The starting design is a 66-residue minibinder with three helices, set against coproheme decarboxylase from Actinomycetes.

Target: MSDFTVFTVFGRGLSAEHQGGEQLDAVIDELAAAGVVTRGVYDVSGLRAGADIMVWLHGKDAQALQSAVRRIRRTADLAGTEVVWSAMGVHRDAEFNKAHVPGFARGERARDWVTVYPFNRSYDWYLLDDADRSRMLADHGRRGAKFKGVVANTVSAFALGDYEWLLPMEADELTDLVDMMRDLRASEARLHVREEIPFYTGRRIEVDEIAEVLR

Starting binder: MTEIEHWASFLFSAAEQGGFNPDPADKAFKDYLRQYFEKLKEDLADDPEELEELEELEEEFEEEFR

Predicted structure:
Amino acid sequence: MSDFTVFTVFGRGLSAEHQGGEQLDAVIDELAAAGVVTRGVYDVSGLRAGADIMVWLHGKDAQALQSAVRRIRRTADLAGTEVVWSAMGVHRDAEFNKAHVPGFARGERARDWVTVYPFNRSYDWYLLDDADRSRMLADHGRRGAKFKGVVANTVSAFALGDYEWLLPMEADELTDLVDMMRDLRASEARLHVREEIPFYTGRRIEVDEIAEVLR
Amino acid sequence: MTEIEHWASFLFSAAEQGGFNPDPADKAFKDYLRQYFEKLKEDLADDPEELEELEELEEEFEEEFR
């Protein structure tokens, strides 16, 4: 019925109090058995200041995702970190074409790079004539579609935080994400964005790489 | 991911972030679909293989939204 997803971003903290926690790889396996999928762990360091690791989860149960975030935060691998940003989104299944589910919900292979950003429309956007919105969105959508290496993971975020939409975009080549974002600046729909911060961009890593990223 | 799946996924991503309901009976969504395919066909005019695949996707949607 619904596919929930959550992004949690961790930064280096100063605390040394987290000792002897669970191992993240074991937690990931147990969560998967319970229906909470870890799509990726990401090195986001060196891009947005203060952020080092991002974890991407999805599943059918929002409460299970809340519990999973807390459990992941308490692992030995992430000991001493602080959560610096998080956002949950949801896809409400319309049950038409398999492709109208976000990539994470339709079984798309996770790509090597992700960029995640929130998105709020201009105050007047939802009150515009349908014809204007249709025209602008069609141009916007076809511009994005030119980037064959990009997987879209758009979800609604209304009421789940301060954002209206959450836009995780994945590609095996980081520059495909860069090029797509530049091209979309020429879209008329871009005039109807009042908030599009923060961006977290990172490389998908194995759990055993976390220690080096955090050193 | 096939070309067809890719084009469909961006079709729905743009509609969703614009607040459109992907409802076969919704006139605004149908108008959006028509324009999306028109613009994308213009972009692919010089690639007959991709254009043929896109037209197959368009026919699928026309059948669904008849």
């Amino acid at each position: 019925m619904s596919d929930f997803t959550v992004f949690t971003v961790f930064g280096r903290g100063l605390s040394a109090e987290h000792q002897g926690g669970e191992q993240l790889d074991a937690v990931i396996d147990e969560l998967a058995a319970a229906g909470v999928v870890t799509r990726g762990v990401y090195d986001v360091s060196g891009l947005r200041a203060g952020a080092d690791i991002m974890v991407w989860l999805h599943g059918k149960d929002a409460q299970a995702l809340q519990s999973a975030v807390r459990r992941i935060r308490r692992t030995a691998d992430l000991a001493g970190t602080e959560v610096v940003w998080s956002a949950m989104g949801v896809h409400r299944d319309a049950e038409f074409n398999k492709a109208h589910v976000p990539g994470f919900a339709r079984g798309e292979r996770a790509r090597d790079w992700v960029t995640v950003y929130p998105f709020n429309r201009s105050y007047d956007w939802y009150l515009l004539d349908d014809a204007d919105r249709s025209r602008m969105l069609a141009d916007h959508g076809r511009r994005g579609a030119k980037f064959k290496g990009v997987v879209a993971n758009t979800v609604s975020a209304f009421a789940l935080g301060d954002y209206e939409w959450l836009l995780p975009m994945e590609a095996d080549e980081l520059t495909d994400l860069v090029d797509m974002m530049r091209d979309l600046r020429a879209s008329e729909a871009r005039l109807h964005v009042r908030e599009e911060i923060p961006f977290y961009t990172g490389r998908r890593i194995e759990v055993d790489e976390i220690a080096e990223v955090l050193r | 991911m096939t070309e067809i799946e890719h084009w469909a996924s961006f079709l729905f991503s743009a509609a969703e972030q614009g607040g459109f309901n992907p409802d076969p009976a919704d006139k605004a969504f149908k108008d959006y679909l028509r324009q999306y395919f028109e613009k994308l066909k213009e972009d692919l005019a010089d690639d007959p293989e991709e254009l043929e695949e896109l037209e197959e996707l368009e026919e699928e949607f026309e059948e669904e939204f008849r």

On the binder's first helix, H6 hydrogen-bonds to the target's backbone, F10 lies against a largely nonpolar patch around target A145 and V150, and Q17 and G18 form hydrogen bonds at the tip. The second helix runs along the target's helix from D130 to R142, while the third makes little contact.

All structures and changes in binding described here are computer predictions, not experimental observations. Each round makes swaps in the working design, the best binder so far, and is judged against it.

## Round 1

What do G18W and A28K do?

Prediction: Binding diminishes sharply, and no reliable pose emerges. Binder G18 and A28 originally make backbone hydrogen bonds to target W125, R133 and S134, so this close approach may leave little room for large side chains.

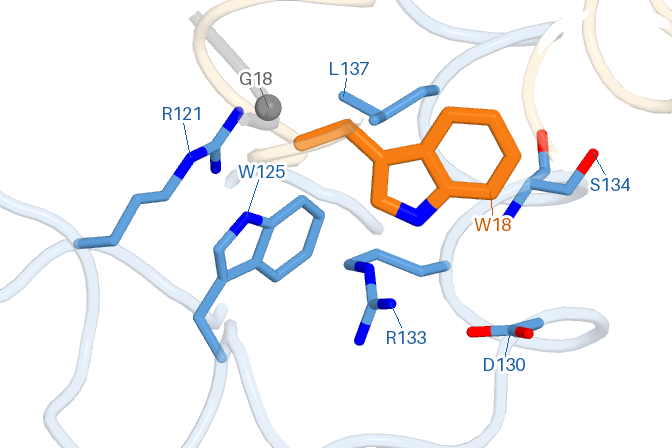
G18W near target W125 and R133, with the old side chain gray, the new one orange and target residues blue. Only one of the repeated predictions is pictured each time, with dashes for its possible hydrogen bonds; only those that persist from model to model count as bonds in the text.

## Round 2

How do H6Q and K39W fare?

Prediction: The pair scores far below the working design and cannot be placed with confidence. Losing the H6 ring, which bonds to the target backbone at A145, F147 and V150, could be responsible, as could tryptophan's bulk.

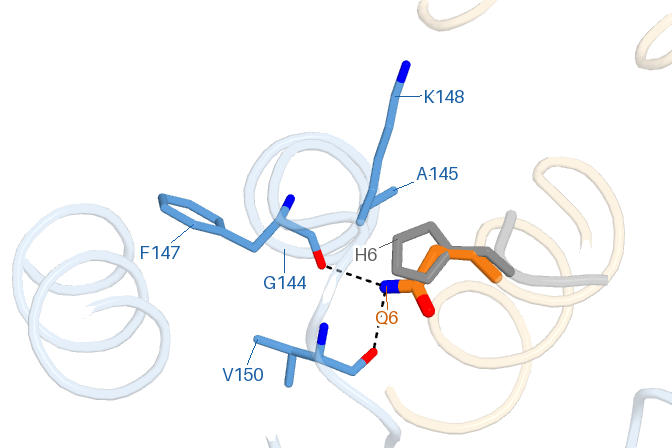
H6Q beside target A145, F147 and K148.

## Round 3

What follows from E3D and K39L?

Prediction: Binding gets a large boost, and both swaps are kept. Binder D3 preserves the salt bridge to target K148, while L39 meets target A138, D139 and R142 as lysine does. Removing a positive charge beside that arginine may help, though neither swap is tested alone.

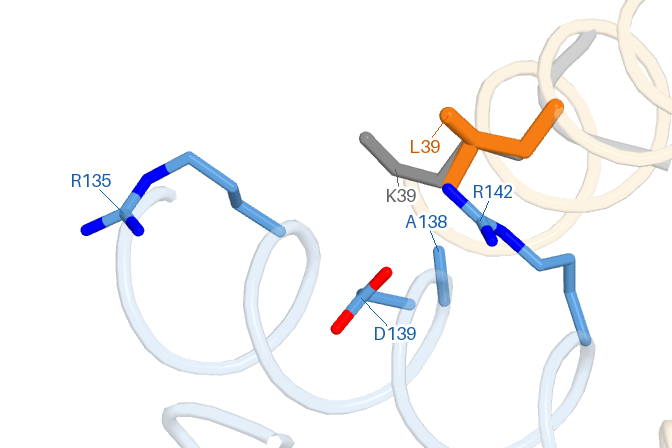
K39L beside target A138, D139 and R142.

## Round 4

What happens with A8K and S13G?

Prediction: Binding diminishes. Binder position 8 stays at the fringe of the interface, while glycine gives up serine's hydrogen bond to target T154 and may also loosen the helix.

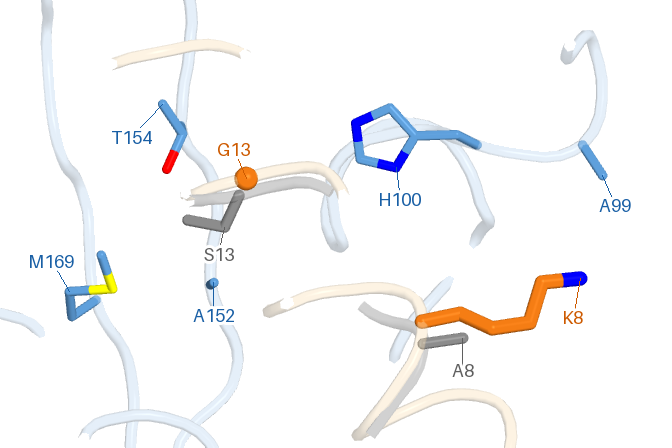
S13G and A8K near target A99, H100 and T154.

## Round 5

How do F12I and A28L compare?

Prediction: They score far below the working design. Binder F12 rests against target N97, A99 and H100, a patch isoleucine only grazes. Binder L28 still touches target D130 but loses the backbone hydrogen bond to target S134.

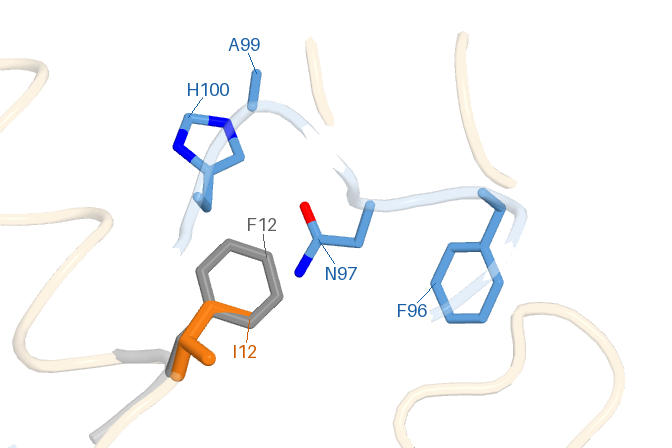
F12I beside target N97, A99 and H100.

## Round 6

What is the effect of F10L and F65S?

Prediction: Binding diminishes greatly. Leucine keeps phenylalanine's contact with target G144 and A145 but misses V150, A152 and M180. Binder position 65 also lets go of target F96, so either loss of nonpolar contact may matter.

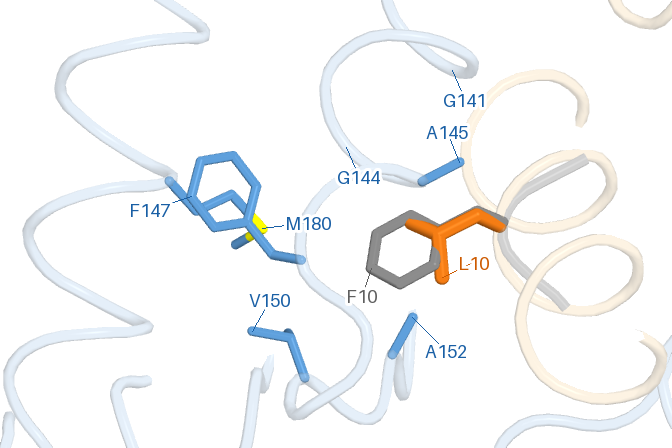
F10L with target A145, V150, A152 and M180.

## Round 7

What about H6A and G19K?

Prediction: The variant scores far below the working design, with no dependable pose. Alanine cannot reproduce histidine's hydrogen bonds to target A145 and F147. Lysine may also strain the binder's loop, where G19 only brushes the target.

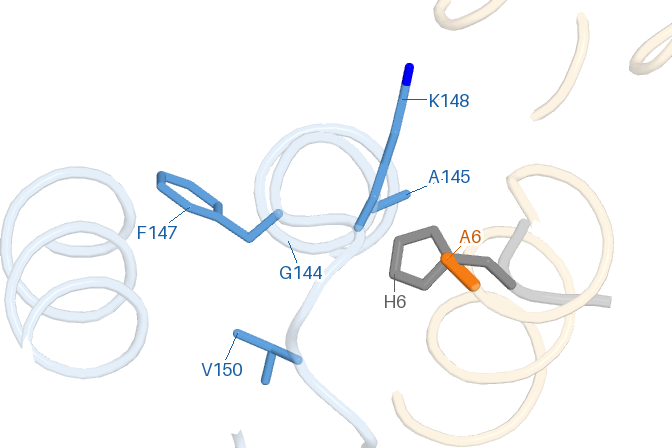
H6A beside target A145, F147 and K148.

## Round 8

Where do P22R and Y32F lead?

Prediction: Binding diminishes steeply. Arginine loses proline's contacts with target F96 and H100, whereas F32 keeps tyrosine's place on target S134, L137 and A138. This points toward the loop swap without isolating it.

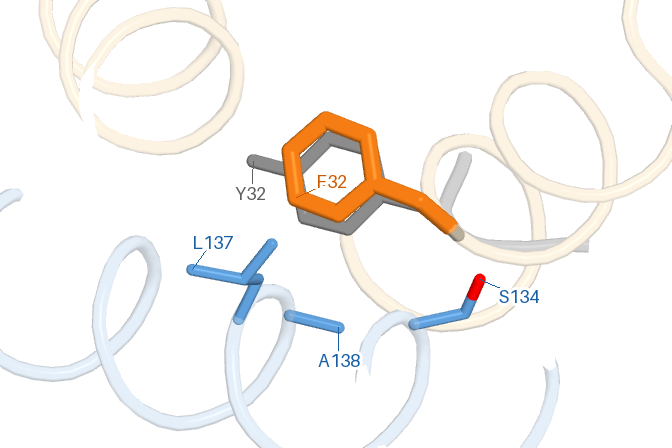
Y32F beside target S134, L137 and A138.

## Round 9

How does binding respond to G19M and L39N?

Prediction: It diminishes greatly. Binder position 19 remains peripheral. Asparagine trades leucine's packing on target A138 and D139 for a hydrogen bond to the A138 backbone, perhaps a poor exchange. Binder G18 also loses its bond to target R133.

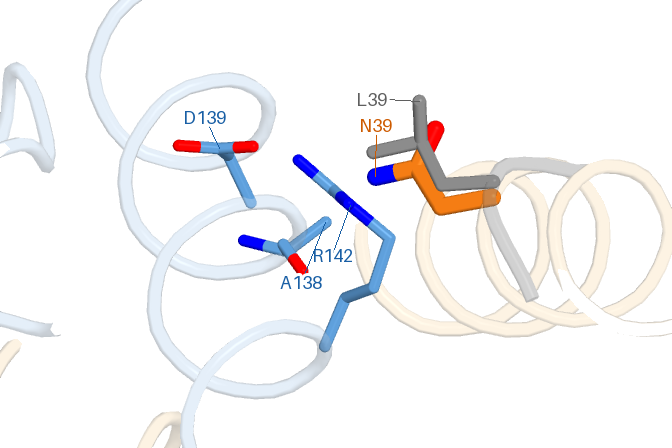
L39N with target A138, D139 and R142.

## Round 10

What do F12I, L39F and D43L do together?

Prediction: They score far below the working design and yield no trustworthy pose. The swaps remove the ring resting on target H100, enlarge binder position 39 and take away the acid paired with target R142. Any of these could contribute.

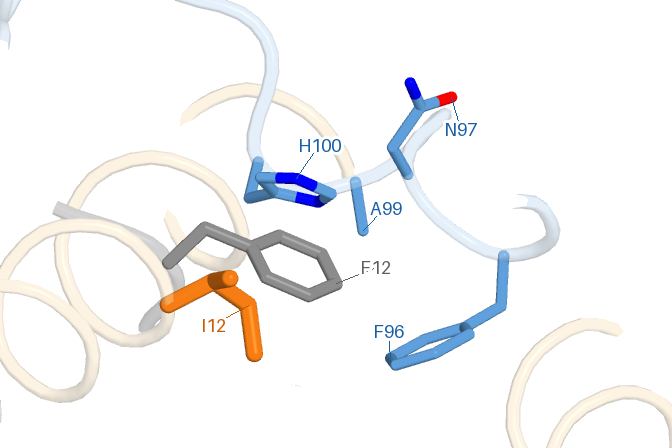
F12I near target F96, N97 and H100.

## Round 11

How do F10Q, P22I and L40K fare?

Prediction: Binding diminishes. Binder Q10 bonds to the target's V150 backbone but gives up packing on V150, A152 and M180. Binder I22 keeps target H100 but loses F96, and binder K40 puts a possibly unwelcome positive charge beside target R142.

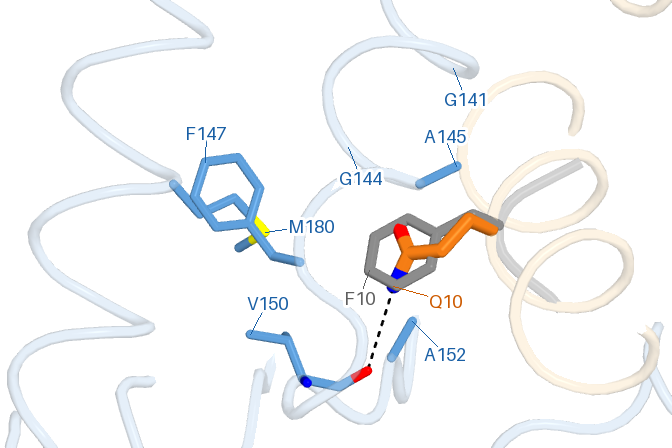
F10Q with target A145, V150 and M180.

## Round 12

What comes of F10Y, Q17N and A28L?

Prediction: The trio scores far below the working design. Tyrosine retains the ring's contacts and adds a hydrogen bond to target V150, suggesting the cost lies elsewhere. The shorter binder N17 bonds to target R121 instead of H140, and binder L28 again loses the bond to target S134.

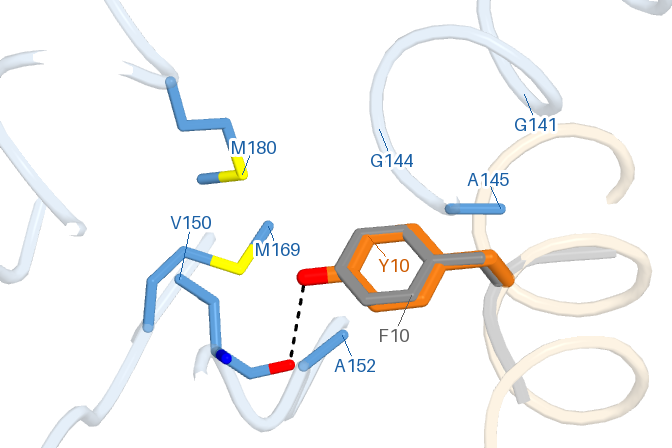
F10Y with target V150, A152 and M180.

## Round 13

What happens with F10M, N21D and F61L?

Prediction: They score above the working design, and all are carried forward. Flexible, nonpolar methionine still covers target G144, A145, V150 and A152, though not M180. Neither D21 nor L61 on the binder steadily touches the target, and the contacts do not clearly explain the gain.

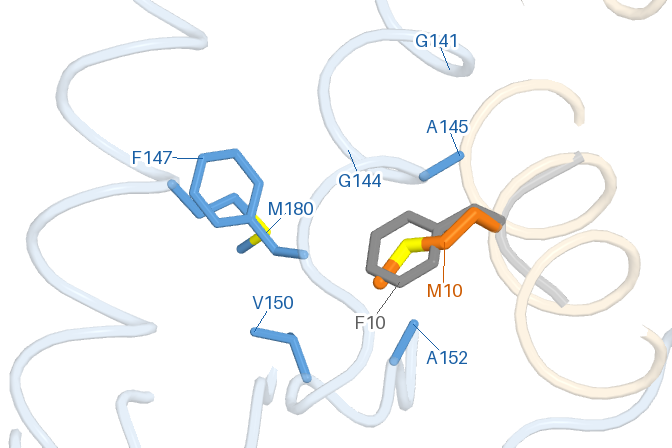
F10M with target G144, A145, V150 and A152.

## Round 14

What is the effect of K30Q, L40M and L44Y?

Prediction: Binding diminishes. Binder position 30 stays off the interface, M40 adds target R142 to its contact with A145, and binder Y44 newly skims target K148. These added contacts leave the decline unexplained.

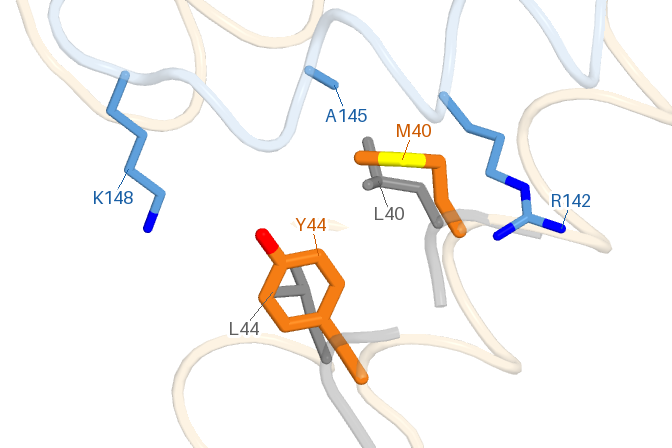
L40M and L44Y near target R142, A145 and K148.

## Round 15

How do E16S and A28I compare?

Prediction: They score below the working design. Short serine hardly reaches target T154 and W165, where glutamate rests. Isoleucine, like leucine, loses the backbone bond to target S134, suggesting that bulk prevents a close fit.

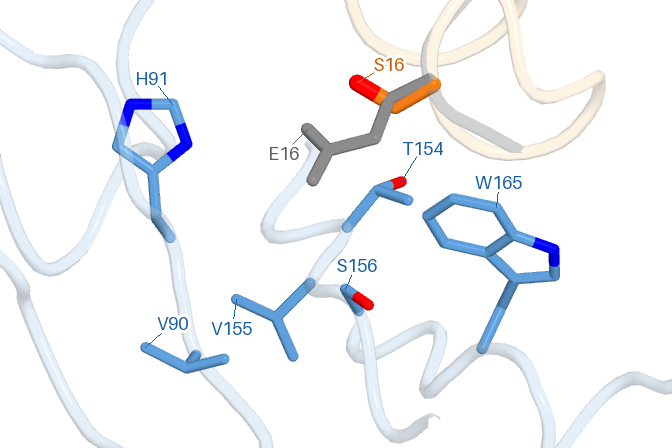
E16S near target H91, T154 and W165.

## Round 16

What follows from F20L and Y32H?

Prediction: The pair boosts binding and is kept. Binder L20 holds on to target L137 but releases R133 and S134. Binder H32 preserves tyrosine's packing and adds a hydrogen bond to the target's A138 backbone, a plausible but unproven source of the gain.

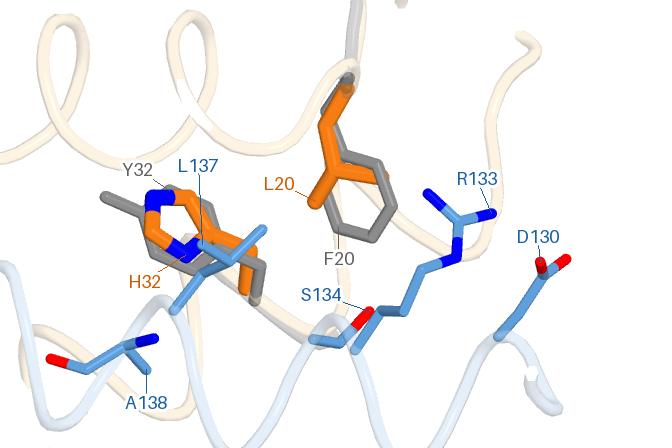
Y32H and F20L near target S134, L137 and A138.

## The resulting design

The best design carries E3D, F10M, F20L, N21D, Y32H, K39L and F61L, and its predicted binding scores far above the start.

Final binder: MTDIEHWASMLFSAAEQGGLDPDPADKAFKDHLRQYFELLKEDLADDPEELEELEELEEELEEEFR

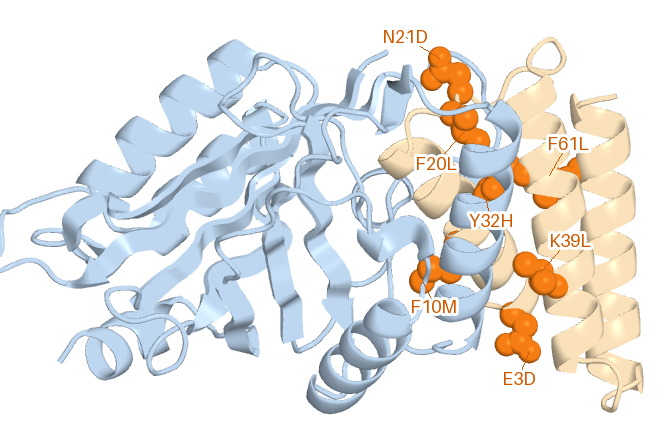
The final complex, with the target pale blue, the binder pale orange and changed side chains as orange spheres.

## What this target wants

Because the swaps come in groups, preferences at single positions are inferences. On the binder's first helix, the predictions favor an acid at 3 for target K148, histidine at 6 for the target's backbone, methionine or phenylalanine at 10 reaching target V150 and A152, and an aromatic ring at 12 against target H100. They also favor keeping binder S13, E16 and Q17, which hydrogen-bond to target T154, H91 and H140, along with P22 in the loop.

On the second helix, they favor histidine at 32 and leucine at 39 around target A138, with an acid at 43 facing target R142.

They disfavor bulk at binder G18, G19 and A28, positive charge near target R142, and giving up nonpolar packing at binder positions 10 or 39 merely to gain a hydrogen bond.